Mutations in an antibody Fv designed against a YlxP-like protein from Bacillales

Target sequence: MIVYAEVEFIISDSHSLKEKRAVLQRMITRTKQKFNVSVAEIDHQNVWQRTRIALVCVSSSKMSAEREINHALHFLKSNPSWEQLEVWTDYL

Starting Fv: VH: QVQLVQSGAEVKKPGASVKVSCKGSGYDFREDVTHWVRQAPGQRLEWIGEIFPEFGSARYNQKFKGRVTLTVDISASTAYMELSSLRSEDTAVYYCARSDEDYTPMGIWGQGTLVTVSS VL: DVVMTQSPLSLPVTPGEPASISCRSSQSLRSSNVFNYLNWYLQKPGQSPQLLIYGLRFRFSGVPDRFSGSGSGTDFTLKISRVEAEDVGVYYCMQDLQPPYTFGQGTKVEIK

Backbone model:
Amino acid sequence: MIVYAEVEFIISDSHSLKEKRAVLQRMITRTKQKFNVSVAEIDHQNVWQRTRIALVCVSSSKMSAEREINHALHFLKSNPSWEQLEVWTDYL
Amino acid sequence: QVQLVQSGAEVKKPGASVKVSCKGSGYDFREDVTHWVRQAPGQRLEWIGEIFPEFGSARYNQKFKGRVTLTVDISASTAYMELSSLRSEDTAVYYCARSDEDYTPMGIWGQGTLVTVSS
Amino acid sequence: DVVMTQSPLSLPVTPGEPASISCRSSQSLRSSNVFNYLNWYLQKPGQSPQLLIYGLRFRFSGVPDRFSGSGSGTDFTLKISRVEAEDVGVYYCMQDLQPPYTFGQGTKVEIK
């Protein structure tokens, strides 16, 4: 069972791509370390104050994959340096 | 094994400030947000704000912005909440909370700190 | 702010029977087709709150399977399939979709 999610964030205090990428890189690295997910930026790569991140989890059950994605999304959302906009999900 | 231990009860007069501490153990203090929540007598739980030690950033309930300051001491694994310009309606039990090992929302809570504001 | 409204506010129960608590939000808590930012906590007498259900339907570690959460969008339900004496206390729903995170008024569950 494969669960796919996309989430957008605004990083309002970012004044360069360097500042944005510092926040983004740290959160992606932590997410990969803490959860059984694959994660990457998939849009807004050249925008200072916005990012779109994709996550995917494979598990033996739909509920287990959904739970793991939920944990990763909660962690990503927890950073006060950015604000969550929308989340979109799908199944393969 | 993950624990949050808060400072003891306080009695304050209107206009004063209070600083409540929350010491964490059994986890890497830097890697997660500490939340602060209060509960006035007979009232619902009310979220005050959160602080993420690794990024040095905080988010506040706008209701308290200007009166509340969240800080951390990473070497002591301790979060602090300071509330200024106290009023009688600030009498409440103040809790700190954080995620558990699976990063669930406020899975671990401190024991609470009663702050009483009276003249 | 997202307003959370619980009903009933007081729920006398008989051990062994089912119980149900409702929570309504002033706006949708759906983040996607799958995820809702709705959580349930229990505060037993004299204790700090403890997490029961997170993300609408996931049980927190150590929570018995007699507890279940369900709902959609703006209407949510916590069910206890067979109430036990240790289940007494005040139950709160909470949204963590957007700051400020907000709680319901609480539902006091007690043995009648």

Both the structures and the binding outcomes below were computed, not measured. Antibody residues are marked HC (heavy chain) or LC (light chain), numbered sequentially along each chain; unmarked residues are the target's.

The site spanned helices, a loop and adjoining strands. The heavy chain covered the N79–W82 loop, formed salt bridges with R30 and K34, and reached H71 and H74. The light chain lay along the helix from M63 to K77 and the strand around T89. Each variant was made from, and compared with, the best design so far, called the template.

HC D102->G removed a CDR-H3 aspartate that rested against H71. The variant was predicted to bind better and became the template. The glycine backbone hydrogen-bonded to H71, suggesting that a flexible residue without a charged side chain fitted this helix more easily.

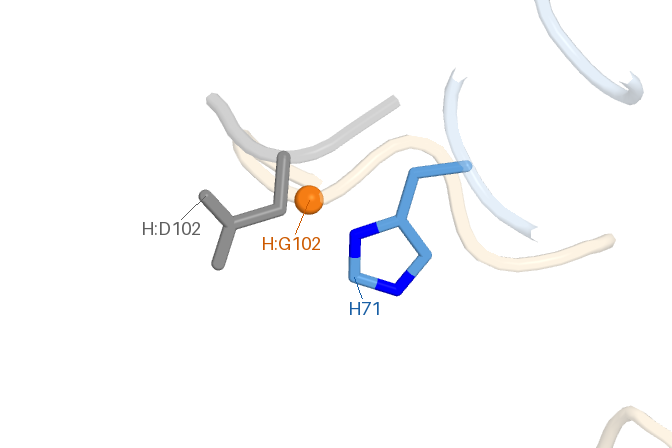
HC D102->G beside H71, with the old side chain in gray, the new residue in orange and the target in blue. These views use one predicted model apiece and draw its polar contacts as dashes; the discussion ignores those that don't recur across predictions.

HC S57->A took the hydroxyl from a CDR-H2 serine lying against P80. Predicted binding was better, and the mutation was kept. Alanine preserved the proline contact, perhaps without the cost of partly burying a polar group.

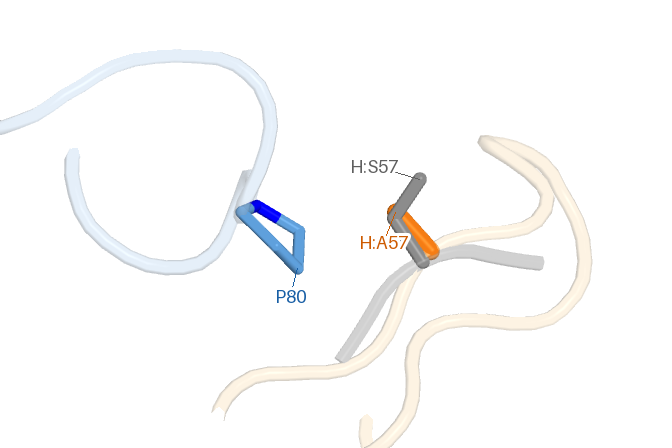
HC S57->A beside target P80.

LC V34->I enlarged a CDR-L1 valine that touched V3, E66, T89, D90 and Y91. The variant was predicted to bind about as well, and the template stayed. Isoleucine retained only T89 and Y91, so its extra carbon apparently found no pocket to fill.

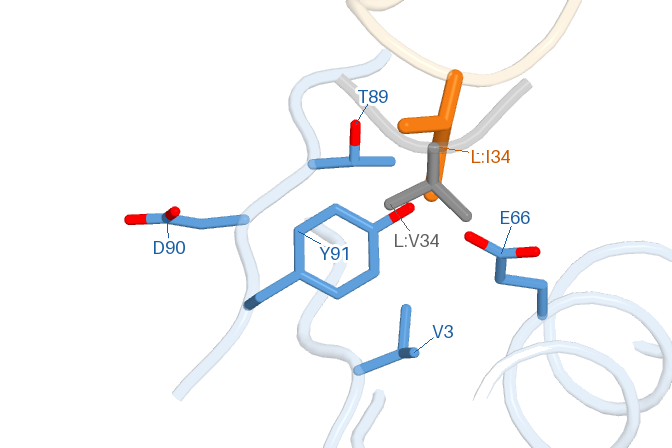
LC V34->I with target V3, E66, T89, D90 and Y91.

In LC N33->G + LC Y37->N + LC L56->A + LC R57->S, the original asparagine had hydrogen-bonded to T89 and D90, the tyrosine had touched H74, K77 and V87, and the arginine had paired with E66; the leucine had no stable partner. This variant was predicted to bind far worse. The pose shifted, and among the new residues only LC N37 held a contact, a hydrogen bond to H74. Losing the salt bridge and strand bonds was a plausible cause, although no mutation was isolated.

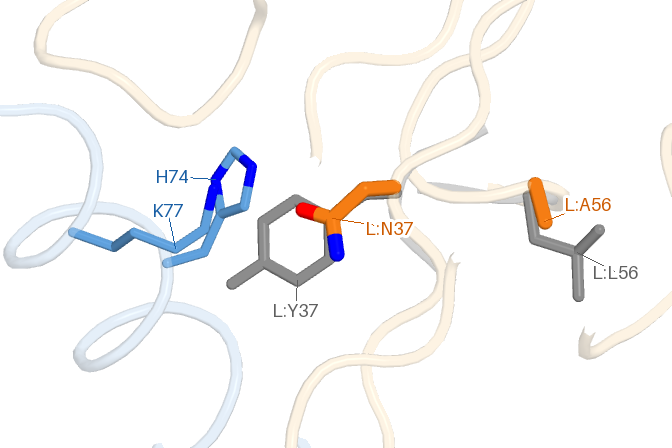
LC Y37->N + LC L56->A with target H74 and K77, the old binder superimposed on the new pose.

HC R59->V replaced an arginine that lay against P80 and hydrogen-bonded to the backbones of N79 and W82. Binding was predicted to be far worse. Valine made no lasting contact, presumably because it lacked both the reach and the hydrogen-bond donors needed to hold this loop.

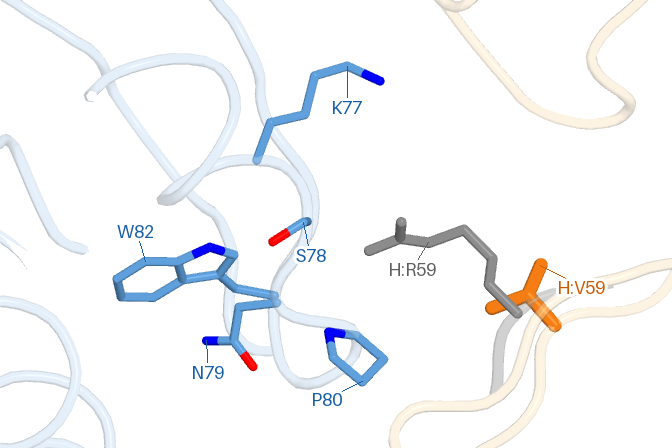
HC R59->V with target K77, S78, N79, P80 and W82.

LC R30->S shortened an arginine that only grazed L85 and V87. Predicted binding was essentially unchanged, and the template was retained. Serine had no stable contact, suggesting that this peripheral arginine had contributed little.

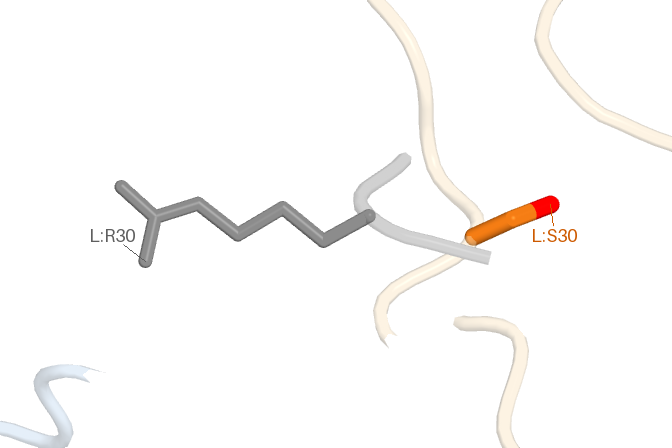
LC R30->S, with the old binder superimposed on the new pose and no target residue near enough to draw.

LC R30->G removed the same side chain from beside L85 and V87 altogether. This variant also was predicted to bind about equally well and was not kept. Glycine did not engage the target, and a new hydrogen bond from the LC L97 backbone to Q84 brought no evident benefit.

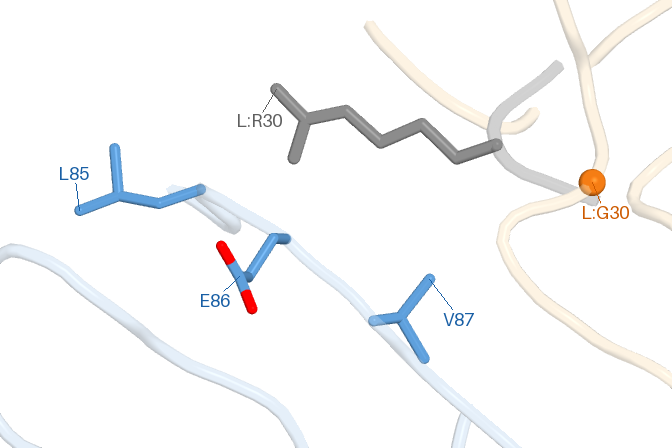
LC R30->G near target L85, E86 and V87.

HC F55->T exchanged a ring that packed against R26, M27 and N79 for a small polar side chain. The prediction was for far worse binding. Threonine merely brushed S81, and the salt bridge between HC E31 and R30 disappeared. The ring had probably anchored this side of the interface.

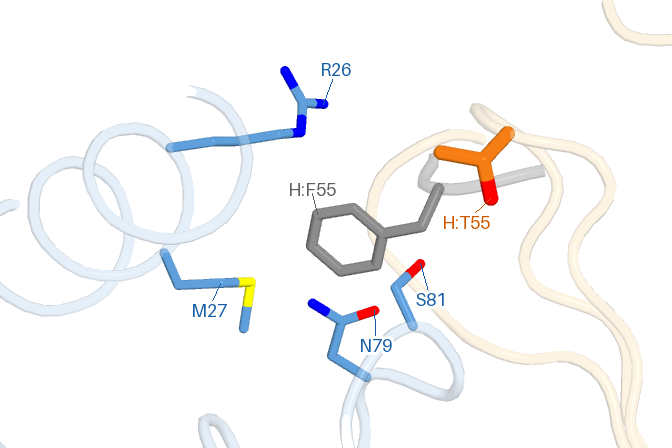
HC F55->T with target R26, M27, N79 and S81.

HC F55->Y added a hydroxyl to that ring beside R26, M27 and N79. The variant was predicted to bind worse. Tyrosine touched and hydrogen-bonded to R26 but lost M27 and N79. Together, the two substitutions suggested a preference for a large, wholly nonpolar side chain.

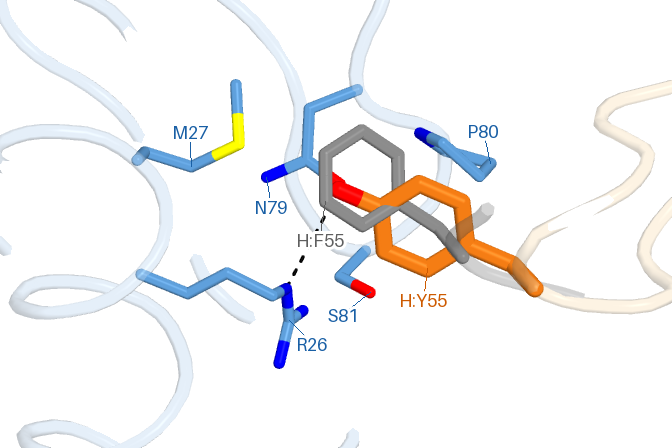
HC F55->Y with target R26, M27, N79, P80 and S81.

HC A58->I + LC S31->A + LC V34->I + LC F35->Y altered both chains. The original alanine had skimmed P80, the serine had no stable partner, the valine had touched V3, E66 and T89–Y91, and the phenylalanine had lain on I69, N70, L73 and T89. The combination was predicted to bind better and became the template. LC Y35 hydrogen-bonded to the backbones of L73 and H74 while packing against N70, L73 and V87. LC A31 met V87, the LC I34 backbone bonded to N70, and HC I58 remained marginal. The tyrosine's bonds may have helped, but the gain could not be assigned; LC V34->I alone had been neutral.

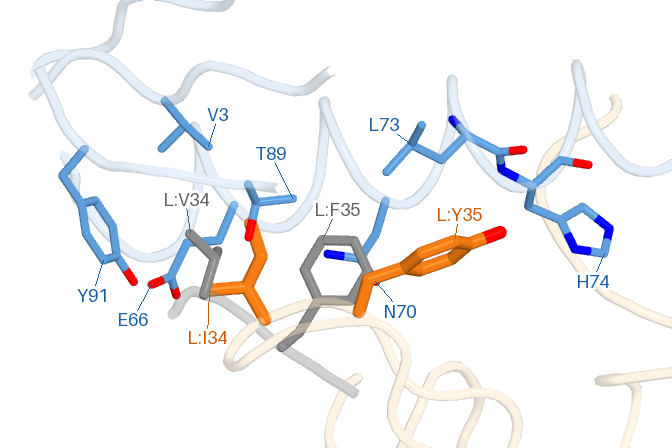
LC F35->Y + LC V34->I with target V3, E66, N70, L73, H74, T89 and Y91.

LC Y37->N replaced a tyrosine that now leaned on K77 and hydrogen-bonded to Q84. Predicted binding stayed about level, and the template stood. Asparagine scarcely reached K77, while LC S32 gained contacts with V87 and W88, possibly in compensation. This hinted that the other mutations had driven the earlier loss involving LC Y37->N, although the template differed.

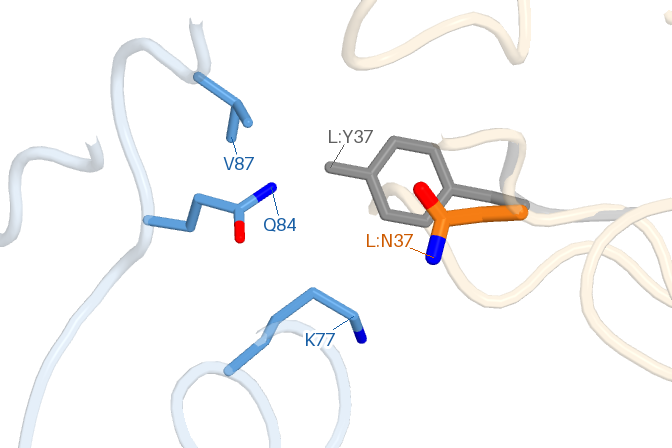
LC Y37->N with target K77, Q84 and V87.

HC F52->D + HC T104->I + LC I34->V + LC Y35->F changed a ring on N79 and P80, a threonine whose backbone bonded to H74, and the light-chain pair bonded to N70, L73 and H74. The variant was predicted to bind far worse. HC D52 kept only P80 and HC I104 lost contact, while LC V34 and LC F35 packed without hydrogen bonds. A charge beside the nonpolar proline may have been costly, as may the missing bonds.

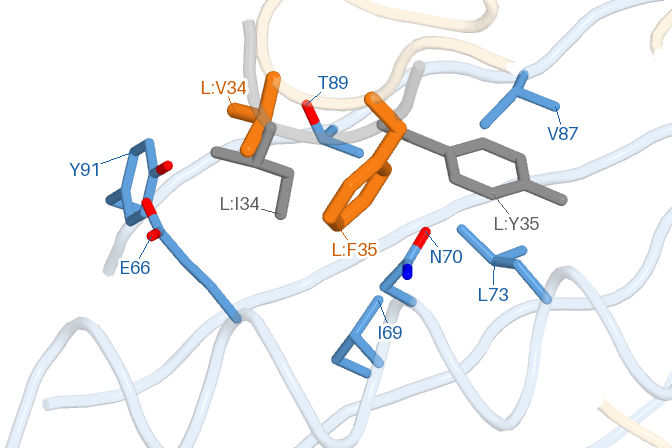
LC Y35->F + LC I34->V with target E66, I69, N70, L73, V87, T89 and Y91.

In HC A57->S + HC Y103->F + LC Y37->A + LC F58->V, the old residues had contacted, respectively, P80 and S81; F35 and H71; K77 and Q84; and M63, R67 and N70. Worse binding was predicted. HC S57 gained hydrogen bonds to N79 and S81 and HC F103 preserved the ring contacts, but LC A37 lost touch and LC V58 retained only R67. Reduced light-chain packing may have contributed, as may the return of serine where alanine had been favored.

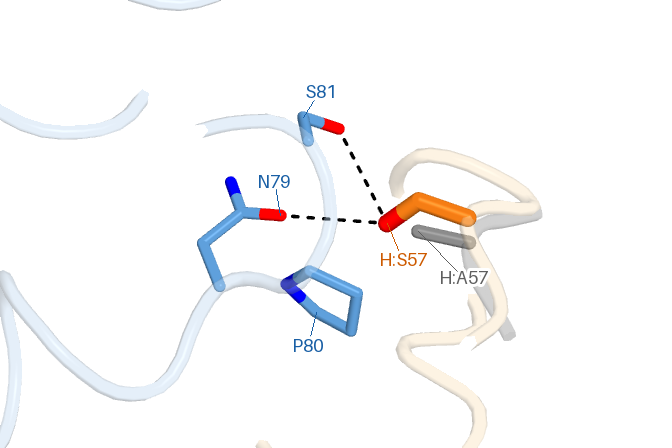
HC A57->S with target N79, P80 and S81.

HC E101->S + HC G102->R + LC S32->N + LC Y54->R replaced two CDR-H3 residues lying loosely by K34 and F35, a serine hydrogen-bonded to T89, and a framework tyrosine hydrogen-bonded to H71. This set was predicted to bind far worse, even though HC S101 met K34 and F75, and HC R102 bonded to the K34 backbone and formed a salt bridge with E68. Both light-chain hydrogen bonds were lost, and HC R30 came close to the like-charged target R30. These costs perhaps outweighed the gains.

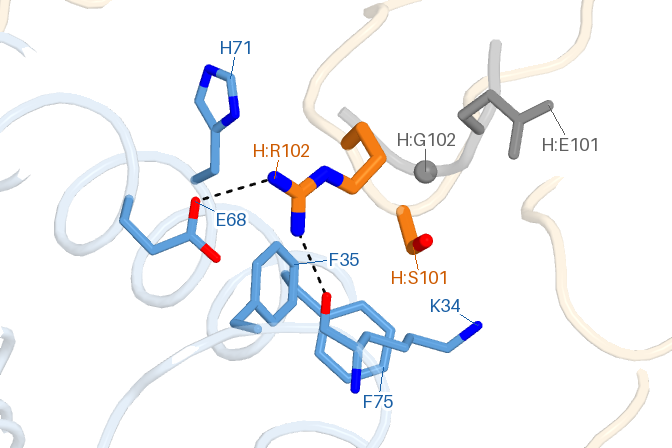
HC G102->R + HC E101->S with target K34, F35, E68, H71 and F75, the old binder superimposed on the new pose.

HC V33->N + HC F52->Y + LC Y37->N + LC L56->A changed a valine on S78, the ring on N79 and P80, the tyrosine at K77 and Q84, and a leucine without stable contacts. Predicted binding was far worse. HC N33 bonded to the S78 backbone, and HC Y52 reached M27 as HC F55 lost it. Because LC Y37->N alone had been neutral and LC A56 remained out of contact, the more polar heavy-chain pair was the likelier cause.

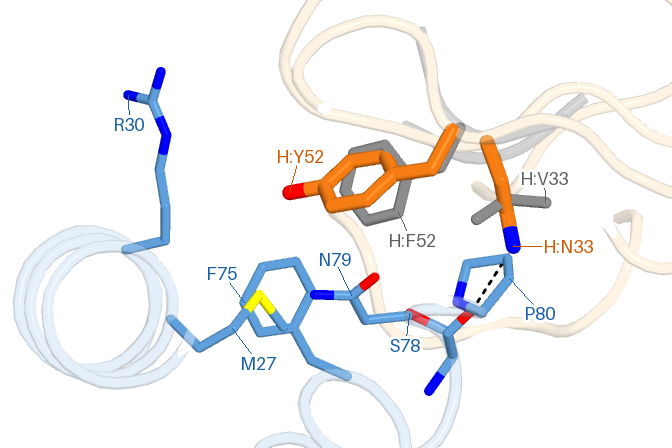
HC F52->Y + HC V33->N with target M27, R30, F75, S78, N79 and P80.

HC I58->F put a ring in place of an isoleucine that only skimmed P80. The variant was predicted to bind much like the template and was not adopted. Phenylalanine was similarly peripheral, suggesting that this side chain mattered little.

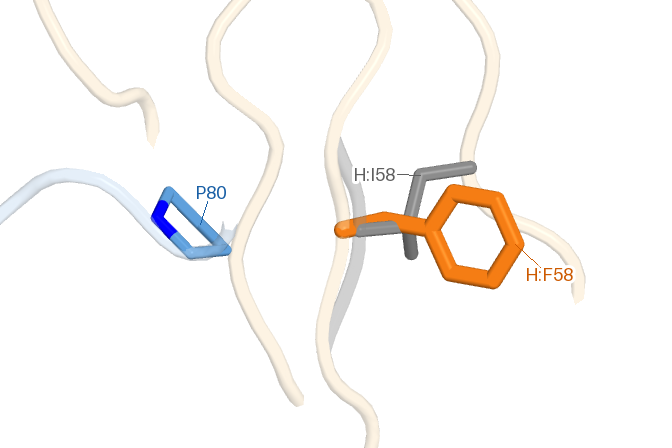
HC I58->F near target P80.

The best design overall carried HC S57->A + HC A58->I + HC D102->G + LC S31->A + LC V34->I + LC F35->Y. It was predicted to bind far better than the starting Fv, with a confidently modelled interface.

Final Fv: VH: QVQLVQSGAEVKKPGASVKVSCKGSGYDFREDVTHWVRQAPGQRLEWIGEIFPEFGAIRYNQKFKGRVTLTVDISASTAYMELSSLRSEDTAVYYCARSDEGYTPMGIWGQGTLVTVSS VL: DVVMTQSPLSLPVTPGEPASISCRSSQSLRASNIYNYLNWYLQKPGQSPQLLIYGLRFRFSGVPDRFSGSGSGTDFTLKISRVEAEDVGVYYCMQDLQPPYTFGQGTKVEIK

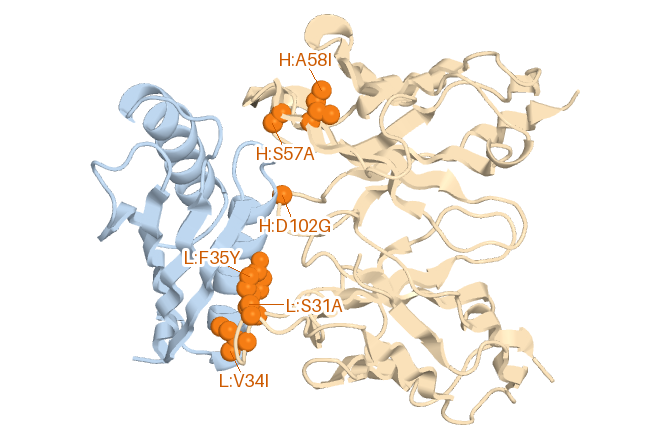
The whole final complex, with the target pale blue, the binder pale orange and side chains that differ from the start as orange spheres.

Overall, the predictions favored nonpolar packing around M27 and P80 together with hydrogen bonding to the target's backbone. Single mutations supported phenylalanine at HC 55, a long hydrogen-bonding arginine at HC 59, a small nonpolar alanine at HC 57, and glycine over aspartate at HC 102. Combined mutations pointed, less certainly, to nonpolar HC V33 and HC F52, aromatic LC Y35, LC Y54 and LC F58 along the helix, and a positive LC R57 opposite E66. LC 30 and HC 58 tolerated the substitutions tried, as did LC 34 and LC 37 when changed alone. The predictions disfavored shortening the anchors or adding polarity near M27 and P80, even where that produced a new hydrogen bond.